# Side-chain replacements in a minibinder against a ribosomal protein eL8/eL30/eS12/Gadd45 domain-containing protein

The target was the ribosomal protein eL8/eL30/eS12/Gadd45 domain-containing protein from Characiphysae.

Target sequence: MVNENKSLVEALQSADADGRVTVGVYECAKIMTDDPDSVSFCVLAMDEEFECDIALQIHFTLIQAFCFDNDISIVRVNDVQRLAEIVSAKDETEDCHCLLITSPADGSWEDPALEKLHMFCEESRRSNDWLPEITLPAR

Starting binder sequence: SMSELERMIEYLKILMEEALANPEKEYLLKLYLFGMRRTMREVKETGEELSEEAIEIIRDQIEKLKGVKERKKDNPELVAEIEEVIELMEEVIQ

This is the structural model for those sequences.
């Protein structure tokens, strides 16, 4: 049984420790358009700010389509603050509405937690759920 | 009530305004071209009849892209991508 919420926290912590997490809608969009093959996983945070911000909604719609077309696993969470806590503190201007995990530079190695997330996303797509939600565990 | 394709066309109009206001953020243009290409292909594949308002937006966006093409003329790969997207848009509004 895949425990996707635990796997998400583990994958993010491991990638962050390895310097492979990109934070911010614009920074993530830049990497996706410049180097899509480096992108392994995407997280969108859909919170109250997302619901009230048309520019954020536009970017999220395009990021989802991009992930689908490039076979990039993607999930949504609804707690931006918890997501920011999981990845190392950044300056106050960083936007944790979108995160990417990129592949290691020498790269064939995959984190077991990330492999479980890929399986979760593949199963969700078979059930016609292209943007599955993961609830982040309580601290 | 607006169709999903027509809503995407309006979203892309807003994204173009952002790209024009922030020319140093070249990825905005790249994201626009990705979204517009995908949307125009879907219109052609489904055969959806677009409203007159959506067609006017596409016409205006074609003119904006022609301006962007001139400003980016030193980047032939980007020019070719812009030209490809313009061609799809013209086929849709014919």
């Amino acid at each position: 049984m895949v425990n996707e919420n635990k796997s998400l926290v583990e994958a993010l912590q491991s990638a962050d420790a390895d310097g492979r997490v990109t934070v911010g809608v614009y920074e993530c969009a830049k990497i996706m358009t410049d180097d899509p093959d480096s992108v392994s996983f995407c997280v969108l945070a859909m919170d109250e700010e997302f619901e009230c911000d048309i520019a954020l909604q536009i970017h999220f719609t395009l990021i989802q389509a991009f992930c689908f077309d490039n076979d990039i696993s993607i999930v949504r969470v609804n707690d931006v603050q918890r997501l920011a806590e999981i990845v190392s503190a950044k300056d106050e201007t960083e936007d944790c509405h979108c995160l990417l995990i990129t592949s290691p530079a020498d790269g064939s190695w995959e984190d077991p937690a990330l492999e479980k997330l890929h399986m979760f996303c593949e199963e969700s797509r078979r059930s016609n759920d292209w943007l599955p939600e993961i609830t982040l565990p309580a601290r | 009530s607006m169709s999903e394709l027509e809503r995407m066309i309006e979203y892309l109009k807003i994204l173009m305004e952002e790209a024009l206001a922030n020319p140093e953020k070249e990825y905005l243009l790249k994201l626009y071209l990705f979204g517009m290409r995908r949307t125009m292909r879907e219109v052609k594949e489904t055969g959806e009849e677009l409203s007159e308002e959506a067609i006017e937006i596409i016409r205006d966006q074609i003119e904006k892209l022609k301006g962007v093409k001139e400003r980016k003329k030193d980047n032939p790969e980007l020019v070719a991508e812009i030209e490809e997207v313009i061609e799809l848009m013209e086929e849709v509004i014919q």

Every structure and outcome here was computed, so statements about binding are predictions rather than measurements.

## Mutant 1: F34H

F34H, in the binder's second helix, was far inferior to the starting design by the score. Binder Phe34 had rested against target Ala65 and Phe66, whereas the histidine mutant could not be placed on the target with confidence. Histidine is smaller and more polar than phenylalanine, and probably made a poor cover for this nonpolar patch. The starting design remained the current lead.

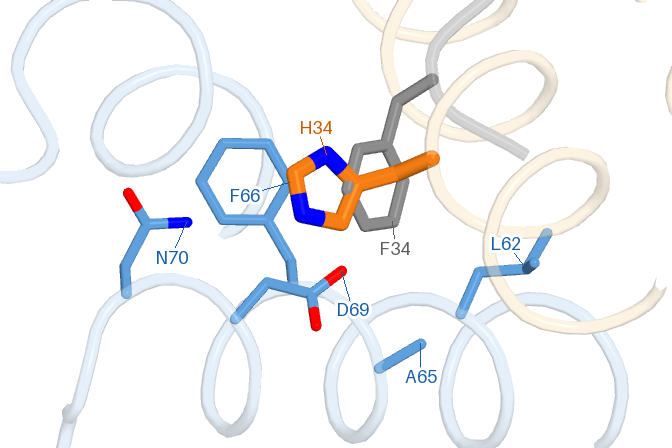
F34H is shown with the old side chain in gray, the new one in orange, and target residues including Ala65, Phe66 and Asp69 in blue. In every panel, a dashed line is a polar contact in that particular model; the description keeps to bonds found in a majority of the models.

## Mutant 2: Y27Q+G35W

The predicted effect of Y27Q+G35W was strongly negative. On the binder's second helix, Tyr27 had lain against target Tyr26, Ala29 and Lys30, while Gly35 had grazed target Leu62. No reliable complex emerged. Tryptophan may not fit where glycine sat so close to the target, but the two replacements were not tested separately.

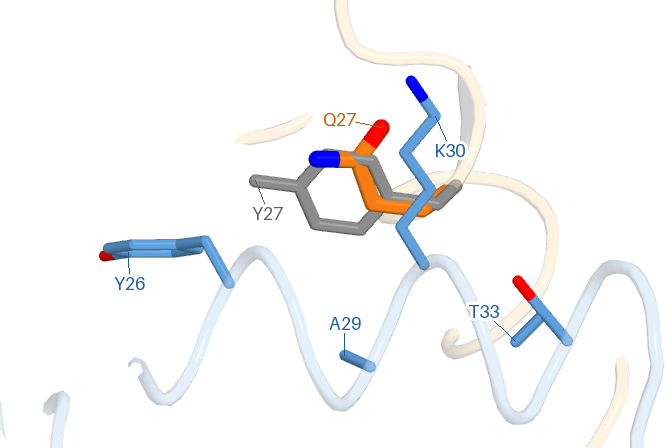
Y27Q is overlaid on the earlier design's pose, beside target Tyr26, Ala29 and Lys30.

## Mutant 3: R38M

By the score, R38M was much inferior to the current lead. Binder Arg38, on the second helix, had touched target Ala65 and formed a salt bridge with target Asp69. Methionine keeps a long, flexible chain but has no charge, so losing the ion pair plausibly explains why the mutant's placement became uncertain.

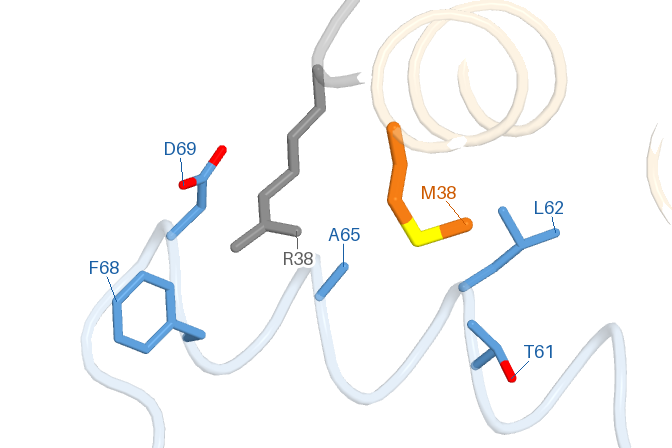
R38M is shown near target Ala65, Phe68 and Asp69.

## Mutant 4: L15M

L15M, in the first helix, had a negative predicted effect. Binder Leu15 had only brushed target His59 and Leu62. Methionine settled against both and against target Ile58, and binder Glu18 gained a hydrogen bond to target His59. These added contacts do not explain the decline, a reminder that more contact need not mean a better design.

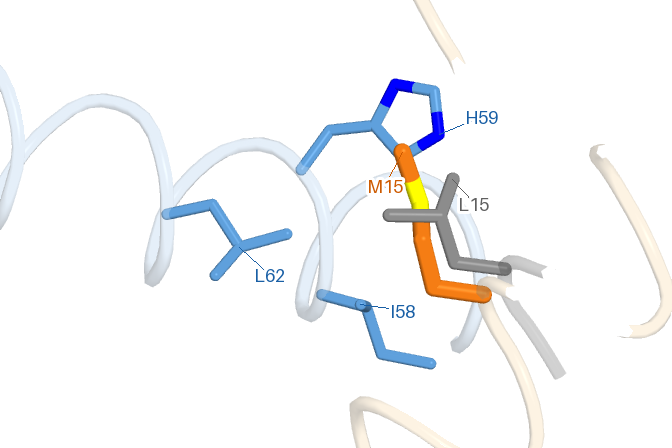
L15M is shown facing target Ile58, His59 and Leu62.

## Mutant 5: K30N

K30N proved far inferior by the score. From the second helix, binder Lys30 had leaned on target Thr33 and made a salt bridge with target Asp34. The mutant had no dependable docked arrangement. Asparagine is short and neutral, so it probably lacked both the reach and the charge that this acidic site favored.

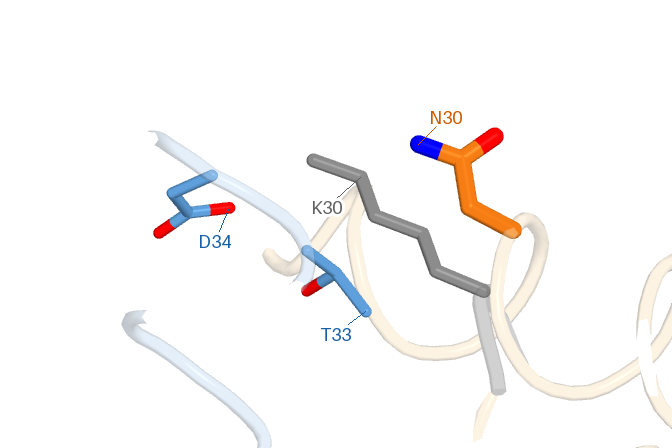
K30N is shown beside target Thr33 and Asp34.

## Mutant 6: M8H+F34H

For M8H+F34H, the predicted effect was sharply negative. Binder Met8, on the first helix, had covered target Thr61 and Leu62, and binder Phe34 had covered target Ala65 and Phe66. With both nonpolar side chains made more polar, the complex was no longer confidently modelled. F34H had already done that alone, leaving the contribution of M8H unknown.

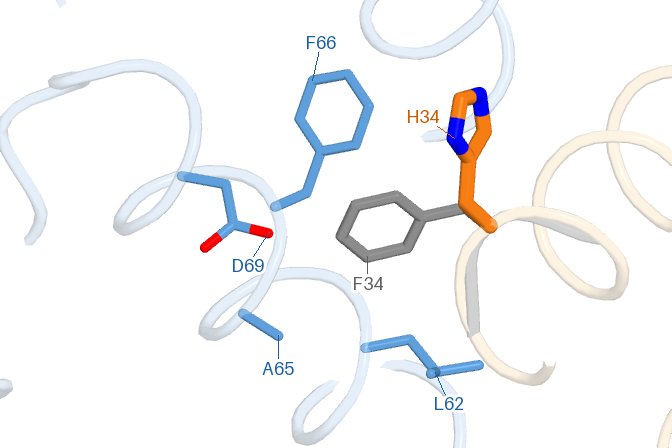
F34H is overlaid on the earlier design's pose, near target Leu62, Ala65 and Phe66.

## Mutant 7: Y27F+F34H

Y27F+F34H was greatly inferior by the score. At binder position 27, phenylalanine removed only the hydroxyl from a ring that had met target Tyr26, Ala29 and Lys30. No trustworthy placement was found, but the damaging F34H could account for that, so little was learned about the hydroxyl.

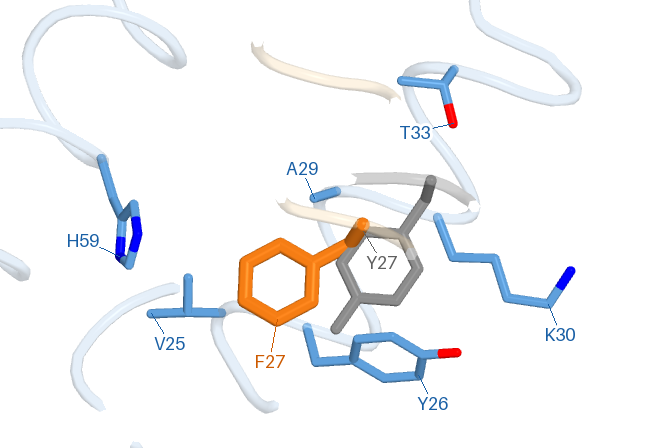
Y27F is shown among target Tyr26, Ala29, Lys30 and Thr33.

## Mutant 8: E18Q

E18Q had a large negative predicted effect. Binder Glu18, on the first helix, had formed a hydrogen bond with target Tyr26, and with glutamine the binder's position became uncertain. The two side chains are nearly the same size, but a charged carboxylate generally accepts hydrogen bonds more strongly than an amide, which may be what mattered here.

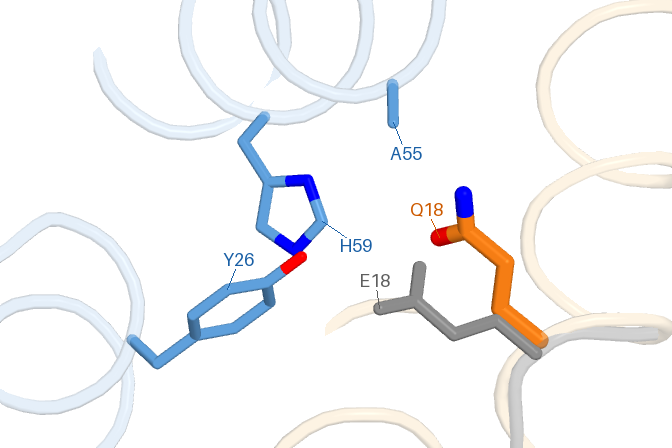
E18Q is shown with target Tyr26, Ala55 and His59.

## Mutant 9: I14W

The score placed I14W as far inferior to the current lead. Binder Ile14, on the first helix, had nestled against target Ile58, while the tryptophan mutant gave no convincing complex. The large indole ring may have been too bulky for the space between the binder and target helices.

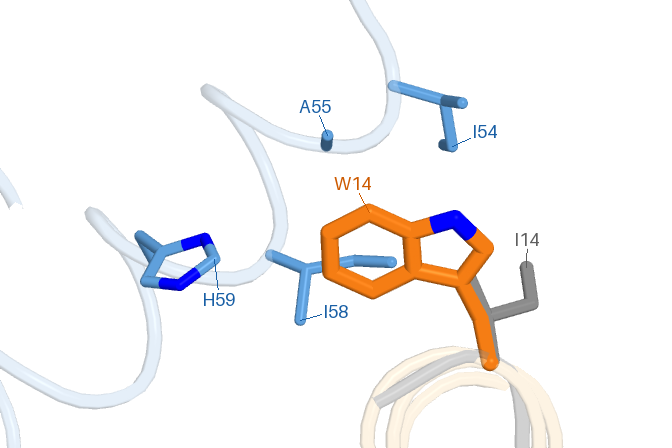
I14W is overlaid on the earlier design's pose, near target Ile54, Ala55 and Ile58.

## Mutant 10: I14L

The predicted effect of I14L was also strongly negative. Where binder Ile14 had sat firmly against target Ile58, leucine scarcely reached it. Leucine matches isoleucine in size but branches one carbon farther from the backbone. Together with I14W, this suggested that the position needed a particular shape as well as nonpolar character.

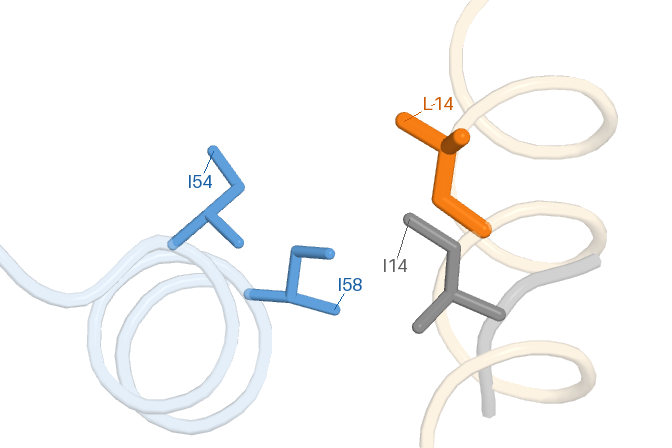
I14L is shown next to target Ile54 and Ile58.

## Mutant 11: Y27F+F34W

Y27F+F34W came out much inferior by the score. Both binder positions stayed aromatic, yet the complex was too uncertain for its contacts to be read. Tryptophan may have been too large for the phenylalanine's seat on target Ala65 and Phe66, although an effect of the missing hydroxyl at binder position 27 could not be excluded.

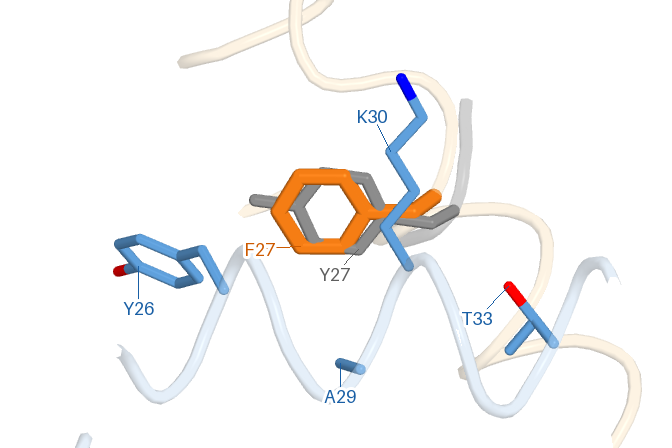
Y27F is shown against target Tyr26, Ala29 and Lys30.

## Mutant 12: Y11D

Y11D was superior to the starting design by the score. Binder Tyr11, on the first helix, had spanned target Ile54 and Ile58, and aspartate kept only the Ile58 contact. Binder Glu18 also gained a hydrogen bond to target His59. Removing the ring perhaps let the helix settle differently, but the same bond had appeared in the inferior L15M mutant, so the contacts do not fully explain the gain. The Y11D mutant became the current lead, and its replacement was carried forward.

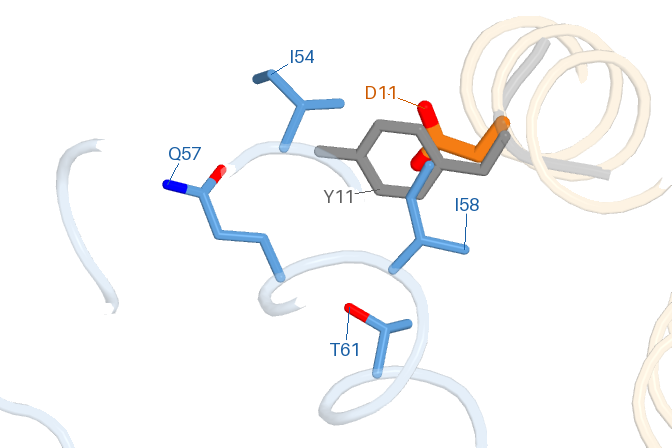
Y11D is shown near target Ile54, Gln57, Ile58 and Thr61.

## Mutant 13: L15F

Adding L15F left the design about level with the current lead by the score. Binder Leu15 had skimmed target Ile58, His59 and Leu62, and phenylalanine made fuller contact with each. Binder Leu31 also picked up a contact with target Thr33. As with methionine, filling this space brought no predicted benefit, and the replacement was not kept.

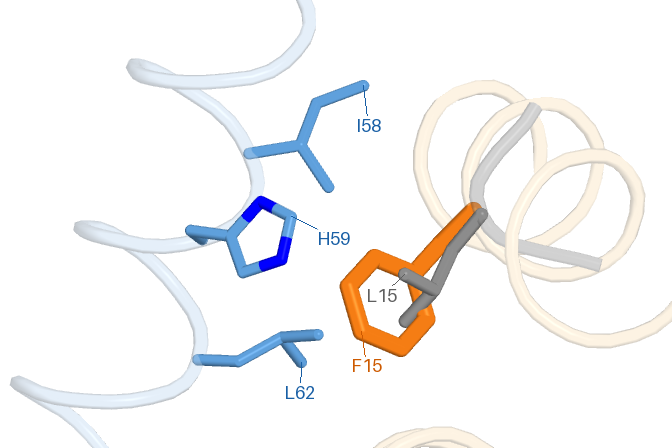
L15F is shown facing target Ile58, His59 and Leu62.

## Mutant 14: E24D+F34H

E24D+F34H had a strongly negative predicted effect. Binder position 24, in a loop, made no lasting target contact before or after. Binder His34 kept the contact with target Phe66 but traded target Ala65 for Asp69, with which it formed a hydrogen bond. Given the result for F34H alone, that polar bond probably failed to compensate for the lost nonpolar ring.

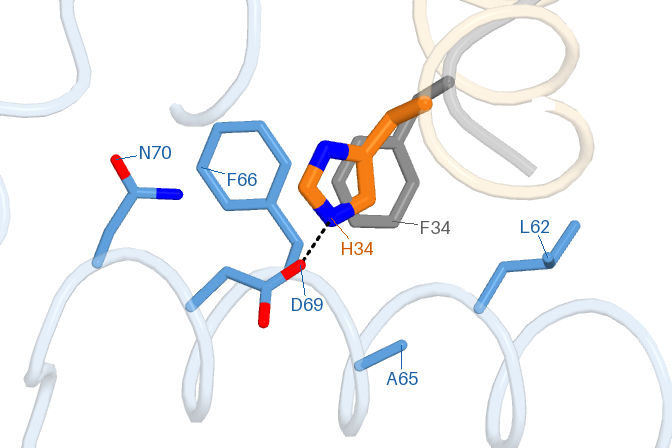
F34H is shown with target Ala65, Phe66 and Asp69.

## Mutant 15: E10Q+L15F

The predicted effect of E10Q+L15F was roughly neutral. Neither glutamate nor glutamine at binder position 10, in the first helix, engaged the target consistently. Binder Phe15 again lay against target Ile58, His59 and Leu62. The outcome matched L15F alone, suggesting that the charge at position 10 mattered little. Neither replacement was retained.

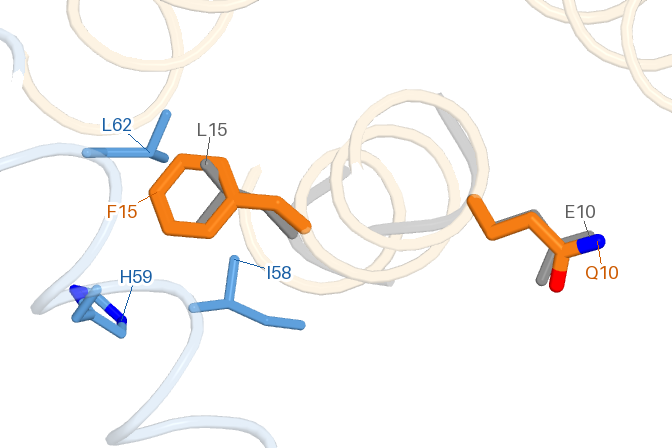
L15F and E10Q are shown with target Ile58, His59 and Leu62.

## Mutant 16: K25E+Y27G

By the score, K25E+Y27G was superior to the current lead. In the binder's loop, Lys25 had hardly met target Tyr26, whereas Glu25 rested on it, despite lying near the like charge of target Glu27. Binder Gly27 kept only faint contact with target Tyr26, Ala29 and Lys30, where the tyrosine had sat.

Nearby, binder Leu28 gained contact with target His59, and binder Leu31 with target Ala29 and His59, while binder Met8 lost target Thr61. Removing the ring may have let the second helix seat its leucines more closely, but neither replacement could be credited alone. Both were kept.

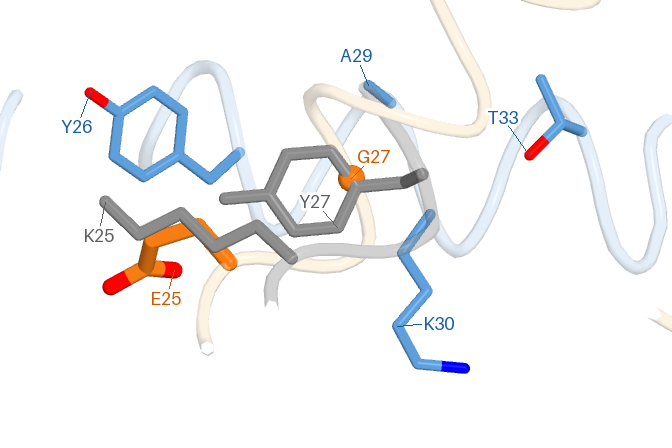
Y27G and K25E are shown beside target Tyr26, Ala29, Lys30 and Thr33.

## Y11D+K25E+Y27G and what the target wants

The best design overall carried Y11D+K25E+Y27G. It was far superior to the starting design by the score, and its interface was predicted with confidence.

Final binder sequence: SMSELERMIEDLKILMEEALANPEEEGLLKLYLFGMRRTMREVKETGEELSEEAIEIIRDQIEKLKGVKERKKDNPELVAEIEEVIELMEEVIQ

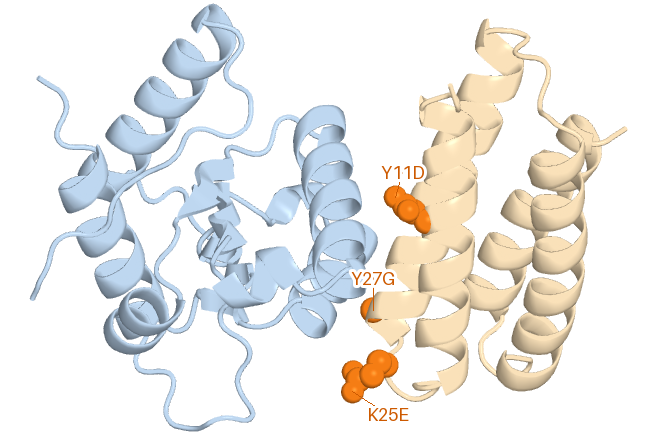
The whole final complex is shown with the target in pale blue, the binder in pale orange, and the side chains changed by Y11D+K25E+Y27G as orange spheres.

The predictions favored a closely fitted nonpolar center. Binder Ile14 met target Ile58, and binder Phe34 covered target Ala65 and Phe66. Every mutant that altered either fared much worse, arguing against leucine or tryptophan at position 14 and histidine at position 34. Binder Met8, Leu28 and Leu31 completed this surface over target Tyr26, Ala29, His59 and Leu62, though none was tested alone.

Around that center, the predictions favored long, charged side chains: binder Lys30 paired with target Asp34, binder Arg38 paired with target Asp69, and binder Glu18 hydrogen-bonded to target Tyr26 and His59. The neutral replacement tried at each was heavily disfavored.

Extra bulk earned no predicted reward at binder position 15, where leucine sufficed. Neither of the binder's interface tyrosines was required: the predictions preferred aspartate at position 11, and glycine at position 27 in combination with glutamate at position 25.